Engineer: The target is a polymerase nucleotidyl transferase domain-containing protein from Adonisia turfae CCMR0082, possibly just one domain: MSTLEYLRQEKRDEILALAEKHGISNVRIFGSVAREKDTPDSDVDFLINLQEGHGLFDWIHFKQDLEELLNLDIDVWPESNLKPYILPGILADAQPL

The starting nanobody is: QVQLQESGGGLVQAGGSLRLSCTTSGLTLSTALVSWFRQAPGEEREFVGAIVVKHGMIDYADSVKGRFTISRDNAKNTFYLQMNSLKTEDTAVYYCAAGDLKTLTYNNLFSYWGQGTQVTVSS

Here is the predicted structure of the unmutated complex.
């Protein structure tokens, strides 16, 4: 089972429950995992939106909860923090859970 | 050893500006969380703002939003707190703090602290 399949098929509901807990929406996967080119050393890249009233500490706690749930190296990217010249490439890769 | 050194504190009149610096050593910047805190006499330490170094995500306490700005010298291990429109209630010792996103725990986000720099805002 690929990492992408694992996240989307086995862990989807738990990931989305953690996102809702921390005021995070629009959870997408991008990068090497989304392209199915990942290695055992690859981070899992998530692209997310922070809902109004939520900020840095919600981001930190979501990242920590995901790492605990998945036992994987997790990188969480708020869409609002991406540079305009990088964003189109990331959106082209991004896959919803 | 990770070390943090603040500088730039001093006396300033209300409405004025001041820039604090935090010089870091030994910190793994690609996984760093760097923050400013402050403590007024007789009060608990208060969060001012923080930056996630890798992503550039910055958050501020509501009391300083729009007046304070965190920035970083990309060529150096130095972080800045630009404080504008200062008020007497901004008087405090300001601390730089850091944590590593790979090793921090739910209840301990900041493992490293500087010695602090005094900011005094006179009316």
């Amino acid at each position: 089972m690929s990492t992408l399949e694992y996240l989307r098929q086995e862990k989807r509901d738990e990931i989305l429950a953690l996102a809702e807990k921390h005021g995070i929406s629009n959870v997408r996967i991008f990068g090497s995992v989304a392209r199915e080119k990942d290695t055992p050393d690859s981070d899992v890249d998530f692209l997310i939106n922070l809902q109004e009233g939520h900020g840095l500490f919600d981001w930190i706690h979501f990242k920590q909860d995901l790492e605990e749930l998945l036992n994987l190296d997790i990188d969480v990217w708020p869409e609002s923090n991406l540079k305009p010249y990088i964003l189109p490439g990331i959106l082209a890769d991004a896959q919803p859970l | 050893q990770v070390q943090l050194q603040e500088s730039g504190g001093g006396l300033v009149q209300a409405g004025g500006s001041l820039r604090l610096s935090c010089t870091t050593s030994g910190l793994t910047l690609s996984t760093a969380l760097v923050s400013w805190f402050r403590q007024a006499p007789g009060e608990e330490r208060e969060f001012v703002g923080a930056i996630v170094v890798k992503h550039g995500m910055i958050d501020y306490a509501d009391s300083v939003k729009g007046r304070f700005t965190i920035s970083r010298d990309n060529a150096k291990n130095t972080f800045y707190l630009q404080m504008n429109s200062l008020k007497t209630e901004d008087t405090a010792v300001y601390y730089c703090a850091a944590g590593d996103l790979k090793t921090l725990t739910y209840n301990n986000l900041f493992s490293y602290w500087g010695q602090g720099t005094q900011v005094t805002v006179s009316s």

Where do they meet?

Analyst: CDR2 and CDR3 provide most contacts, around a target helix bearing Leu56, Phe57, Trp59 and Ile60 and a strand bearing Asp75 and Trp77. Numbering runs sequentially along each chain. All structures and binding effects here are computed, not measured, and may be mistaken.

Engineer: What does swapping the binder's aspartate 59 to glycine do?

Analyst: Predicted stability is about unchanged. CDR2's Asp59 packs against target Leu56 and hydrogen-bonds to its backbone, while glycine only grazes it, so that bond seems dispensable. Asp59 stays.

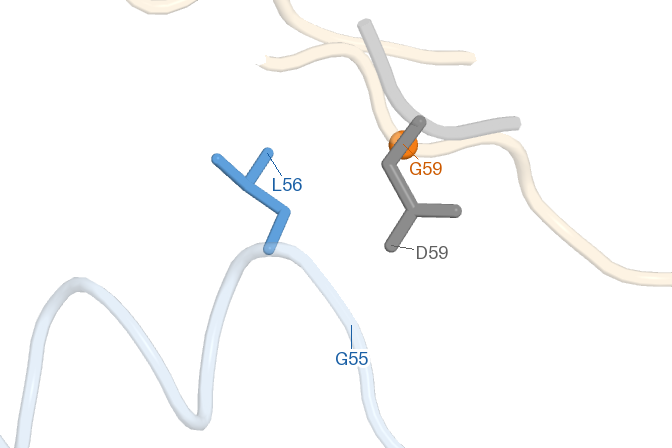
Aspartate 59 to glycine near target Gly55 and Leu56, with the old side chain gray, the new orange and target residues blue. Here and below, any dashes link polar atoms that lie close in one sampled model; the text follows the consensus of the predictions, so the two can differ.

Engineer: And valine 52 to alanine, also in CDR2?

Analyst: That is predicted to stabilize the complex. Both residues touch target Trp59, and binder His55 gains a backbone hydrogen bond to target Asn81. The smaller side chain may let the loop settle better. This becomes the best design so far.

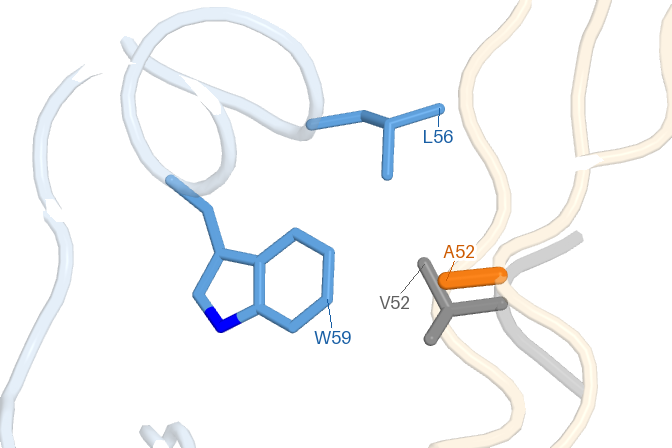
Valine 52 to alanine, beside target Leu56 and Trp59.

Engineer: Building on that, leucine 33 to phenylalanine with leucine 104 to isoleucine?

Analyst: The pair is predicted to destabilize the complex and is dropped. In CDR1, Phe33 keeps leucine's contact with target Ile60 but loses Leu56. In CDR3, either residue at 104 touches target Gln64. The ring may fit poorly, but neither swap is isolated.

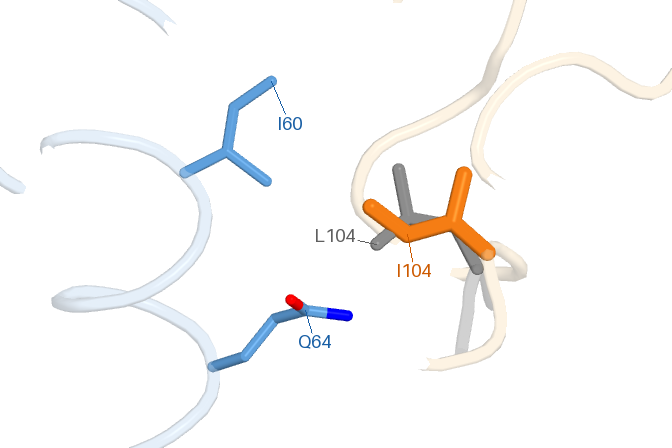
Leucine 104 to isoleucine, with target Ile60 and Gln64.

Engineer: What about aspartate 59 to asparagine plus tyrosine 106 to serine?

Analyst: Together they are predicted to destabilize the complex, so neither stays. Asn59 loses the hydrogen bond to target Leu56, and CDR3's Ser106 gives up tyrosine's packing against target His61 and Gln64. Since glycine is tolerated at 59, the missing ring is the likelier cause.

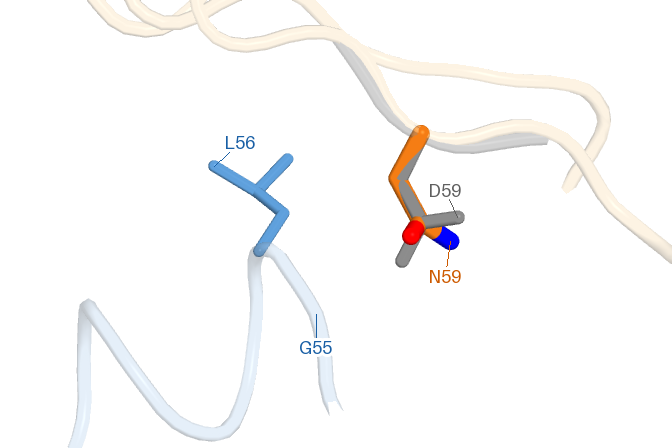
Aspartate 59 to asparagine, near target Gly55 and Leu56.

Engineer: Suppose CDR2 takes alanine 50 to tryptophan and histidine 55 to valine.

Analyst: The prediction is a sharply destabilized complex, and both are discarded. Trp50 presses against target Leu56, Phe57 and Ile60, perhaps crowding them, as binder Leu33 loses touch with Leu56. Val55 forfeits histidine's hydrogen bonds to target Asp75, Val76 and Asn81. Either could be responsible.

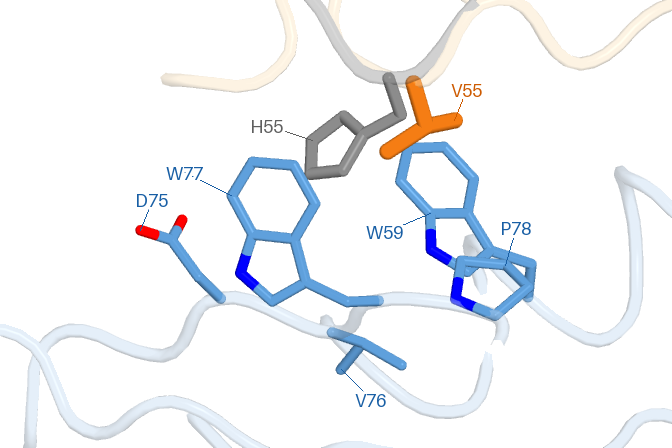
Histidine 55 to valine, with target Trp59, Asp75, Trp77 and Pro78.

Engineer: How does alanine 52 to valine fare alongside phenylalanine 110 to methionine?

Analyst: They are predicted to destabilize the complex greatly and are set aside. Position 52 still touches target Trp59, and CDR3's 110 has no lasting target contact either way. Undoing the earlier gain probably contributes, but the contacts don't explain so large a loss.

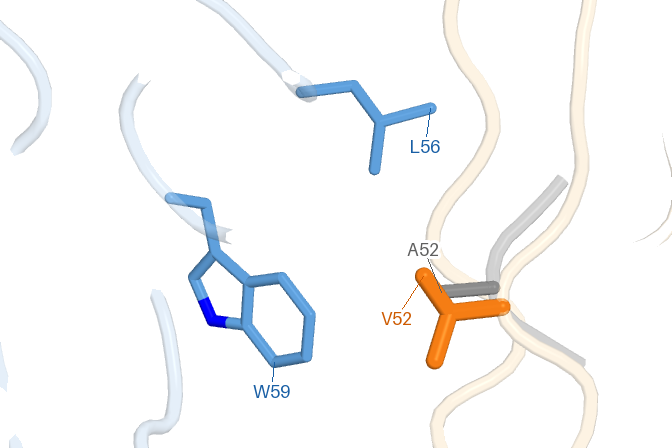
Alanine 52 to valine, beside target Leu56 and Trp59.

Engineer: And histidine 55 to threonine, alone?

Analyst: It is predicted to destabilize the complex, so histidine remains. Threonine still meets target Trp59 and Trp77 but makes none of the hydrogen bonds. A short side chain probably also covers those tryptophans less well than a ring.

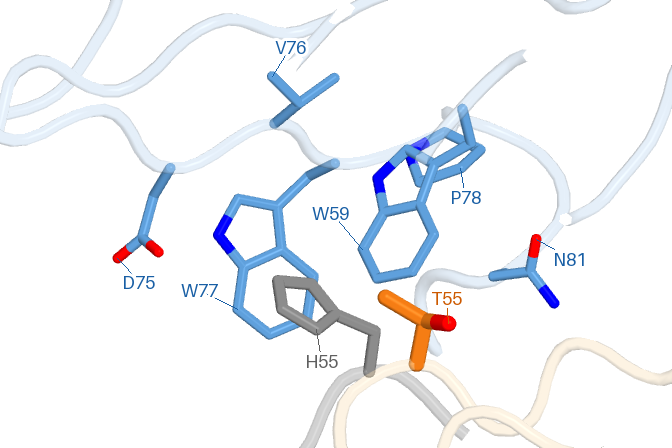
Histidine 55 to threonine, with target Trp59, Asp75, Trp77 and Asn81.

Engineer: What comes of leucine 104 to phenylalanine?

Analyst: Predicted stability hardly moves, and leucine stays. The ring keeps target Gln64 and also reaches Ile60, but extra hydrophobic contact here apparently buys little.

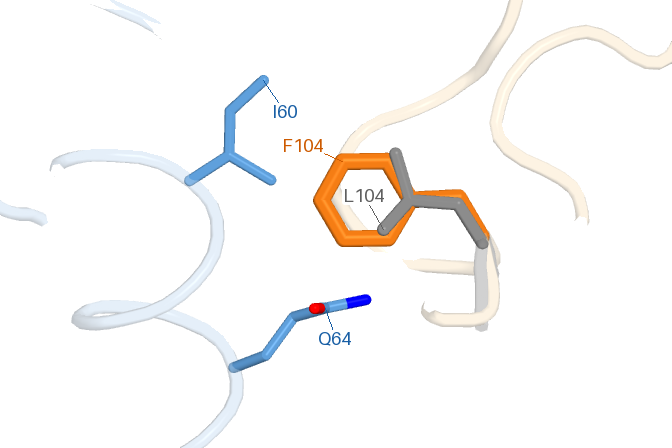
Leucine 104 to phenylalanine, near target Ile60 and Gln64.

Engineer: Elsewhere in CDR3, leucine 101 to isoleucine?

Analyst: This swap is predicted to destabilize the complex and isn't kept. Leucine lies against target Trp59 and Ile60. Isoleucine trades Ile60 for Lys63 and a backbone hydrogen bond to Gln64. Branching nearer the backbone may suit this hydrophobic patch less well.

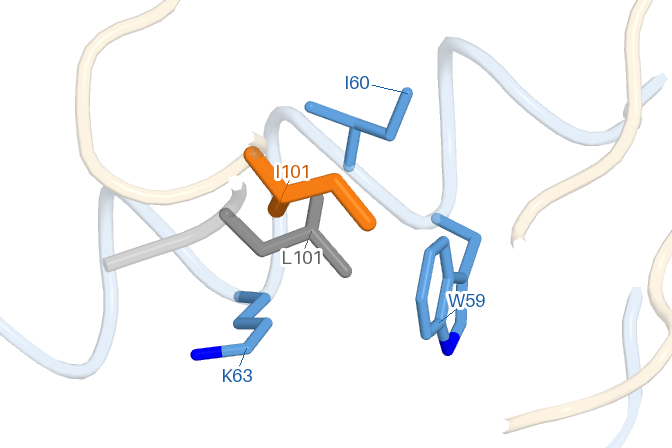
Leucine 101 to isoleucine, with target Trp59, Ile60 and Lys63.

Engineer: Then tyrosine 106 to histidine?

Analyst: The modelled complex is about as stable as before, so tyrosine stays. Histidine only brushes target His61, Gln64 and Asp65, while binder Gly56 gains a backbone hydrogen bond to target Asn81. That may offset the looser packing.

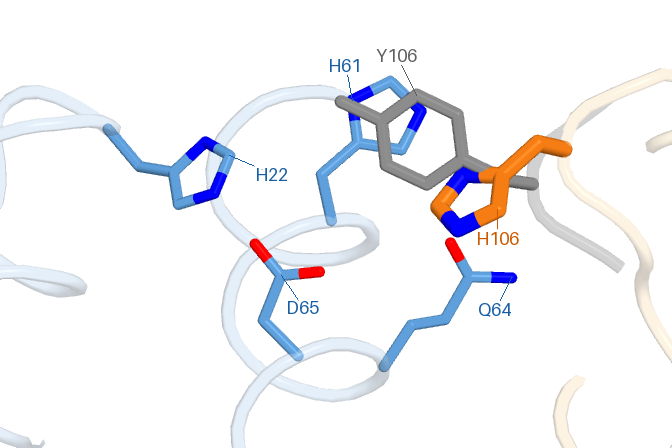
Tyrosine 106 to histidine, near target His61, Gln64 and Asp65.

Engineer: What happens with histidine 55 to phenylalanine and threonine 105 to arginine?

Analyst: This round is predicted to stabilize the complex, giving a new best design so far. Phe55 exchanges histidine's hydrogen bonds for broader packing against target Trp59, Trp77, Pro78 and Leu82, a hydrophobic cluster suited to its ring. In CDR3, threonine only skims target Gln64, whereas Arg105 reaches Glu67 and Leu72, hydrogen-bonds to Asn71 and forms a salt bridge with Asp73. This round alone can't divide the credit.

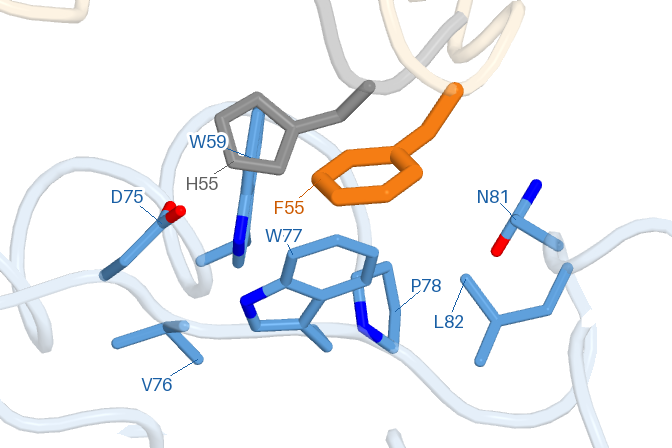
Histidine 55 to phenylalanine, with target Trp59, Trp77, Pro78 and Leu82.

Engineer: From there, leucine 33 to proline and isoleucine 51 to tyrosine?

Analyst: Severe destabilization of the complex is predicted, and both are dropped. No reliable binding arrangement emerges, so the new contacts are unknown. Proline could distort CDR1 where leucine covers target Leu56 and Ile60, or tyrosine could disturb CDR2, where isoleucine scarcely meets the target.

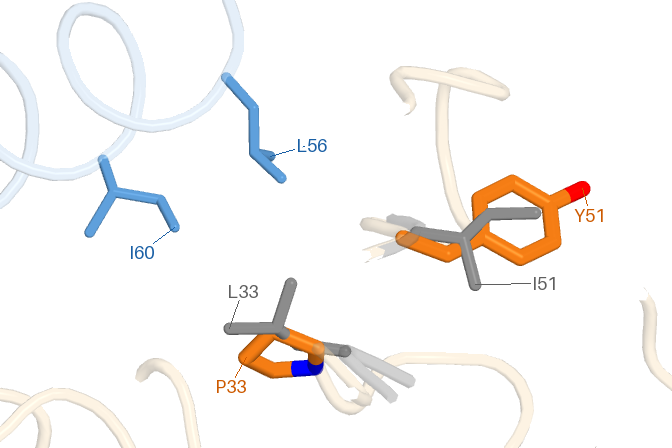
Leucine 33 to proline and isoleucine 51 to tyrosine, with target Leu56 and Ile60.

Engineer: How about phenylalanine 55 to tyrosine with lysine 102 to arginine?

Analyst: They are predicted to destabilize the complex, so neither carries forward. Tyr55 hydrogen-bonds to target Asp75 and Asn81 but leaves Pro78 and Leu82. In CDR3, Arg102 loses lysine's salt bridge with target Asp43. Either loss might outweigh the new bonds.

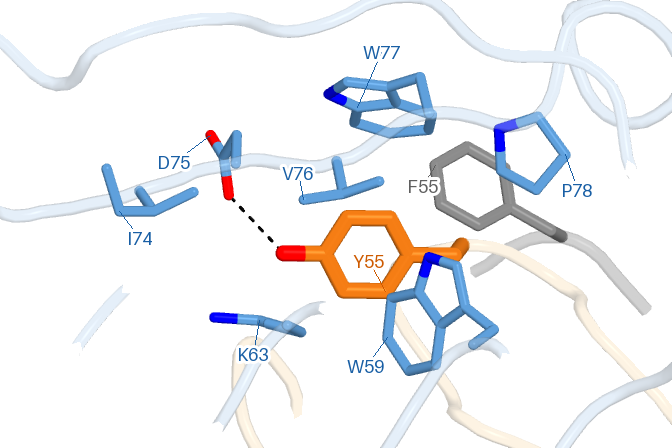
Phenylalanine 55 to tyrosine, with target Trp59, Lys63, Asp75 and Trp77.

Engineer: And arginine 105 to serine?

Analyst: Little change in stability is predicted, and arginine stays. Serine replaces arginine's contacts with a backbone hydrogen bond to target Gln64, while binder Tyr106 picks up target Gln64 and Asp65. Either that compensates, or Phe55 supplies most of the earlier paired gain.

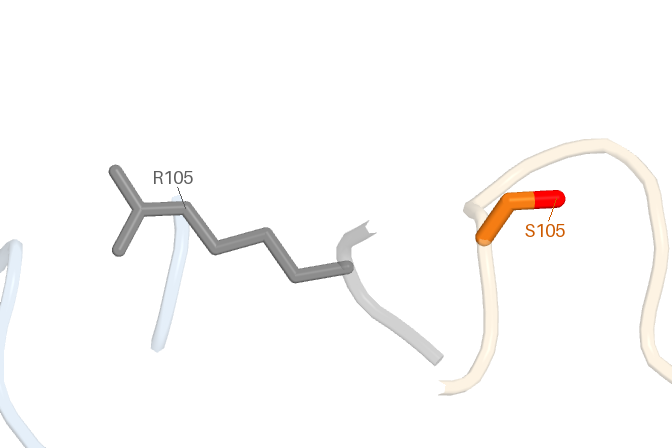
Arginine 105 to serine, with the old binder laid onto the new pose and no target residue close enough to draw.

Engineer: What does alanine 50 to tyrosine do?

Analyst: It is predicted to destabilize the complex, so alanine remains. Alanine touches target Phe57; tyrosine instead meets Leu56 and hydrogen-bonds to Trp59 and Asn81. The nanobody shifts, and its Ala52 and Phe55 both lose target Trp59. The ring seems to displace better packing.

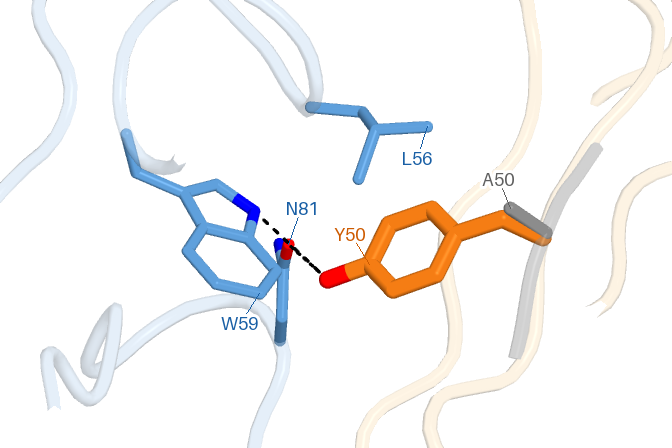
Alanine 50 to tyrosine, with the old binder laid onto the new pose, near target Leu56, Trp59 and Asn81.

Engineer: And alanine 50 to histidine?

Analyst: That is predicted to destabilize the complex strongly and is discarded. Where alanine rests against target Phe57, histidine yields no dependable placement of the nanobody. Every ring tried here accompanies a loss, suggesting limited room.

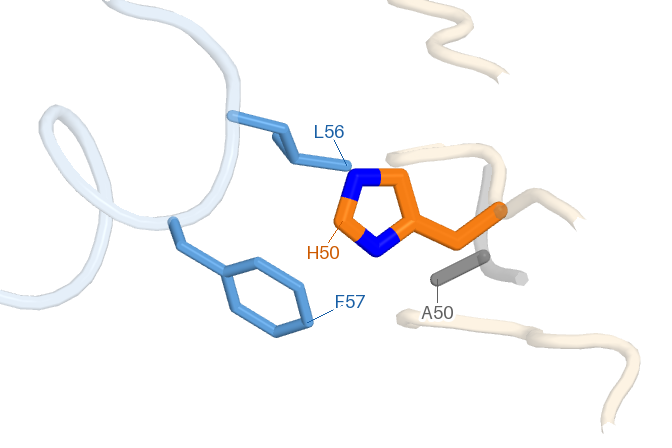
Alanine 50 to histidine, near target Leu56 and Phe57.

Engineer: What about leucine 104 to arginine?

Analyst: The swap is predicted to stabilize the complex and is kept. Leucine at this point touches only target Lys63. Arginine lies along target Glu67, hydrogen-bonds to Asn71 and the Leu72 backbone, and forms a salt bridge with Asp73, taking over from binder Arg105. Its length and positive charge probably suit this acidic patch better than a hydrophobic group.

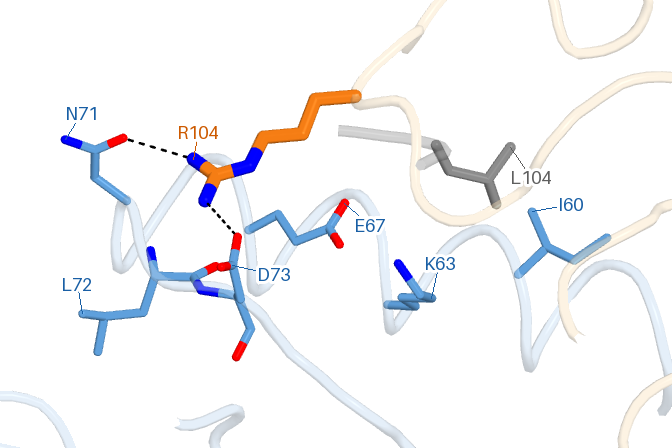
Leucine 104 to arginine, with target Glu67, Asn71, Leu72 and Asp73.

Engineer: Which design is best overall?

Analyst: The one carrying Ala52, Phe55, Arg104 and Arg105: QVQLQESGGGLVQAGGSLRLSCTTSGLTLSTALVSWFRQAPGEEREFVGAIAVKFGMIDYADSVKGRFTISRDNAKNTFYLQMNSLKTEDTAVYYCAAGDLKTRRYNNLFSYWGQGTQVTVSS

It is predicted to form a far more stable complex than the start, with a confidently modelled interface.

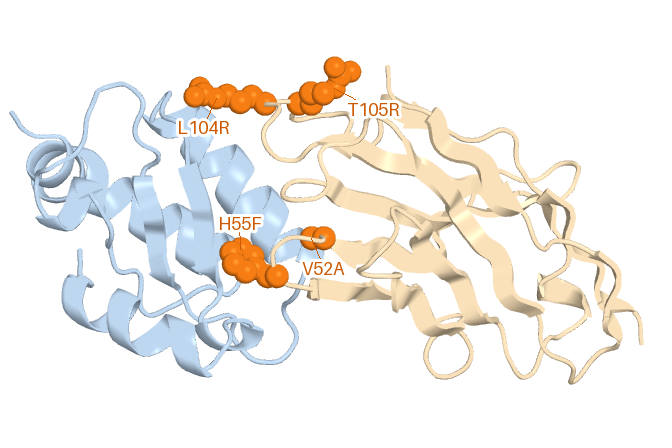
The final complex, with the target pale blue, the binder pale orange and side chains that differ from the start as orange spheres.

Engineer: So what does this target want from a binder?

Analyst: The predictions favor hydrophobic cover for target Leu56, Phe57, Trp59 and Ile60, supplied by binder Leu33, Phe47, Met57, Leu101 and Leu109. They favor alanine at binder positions 50 and 52, and phenylalanine at 55 against the target's two tryptophans, Pro78 and Leu82. Around that core, positive side chains meet target aspartates: Arg104 with Asp73, Lys54 with Asp75 and Lys102 with Asp43. Binder positions 59 and 105 look more forgiving, and 106 accepts either tyrosine or histidine.

The predictions argue against rings at binder position 50, short side chains at 55 and isoleucine at 101. Above all, they discourage gaining hydrogen bonds at the expense of packing around target Trp59.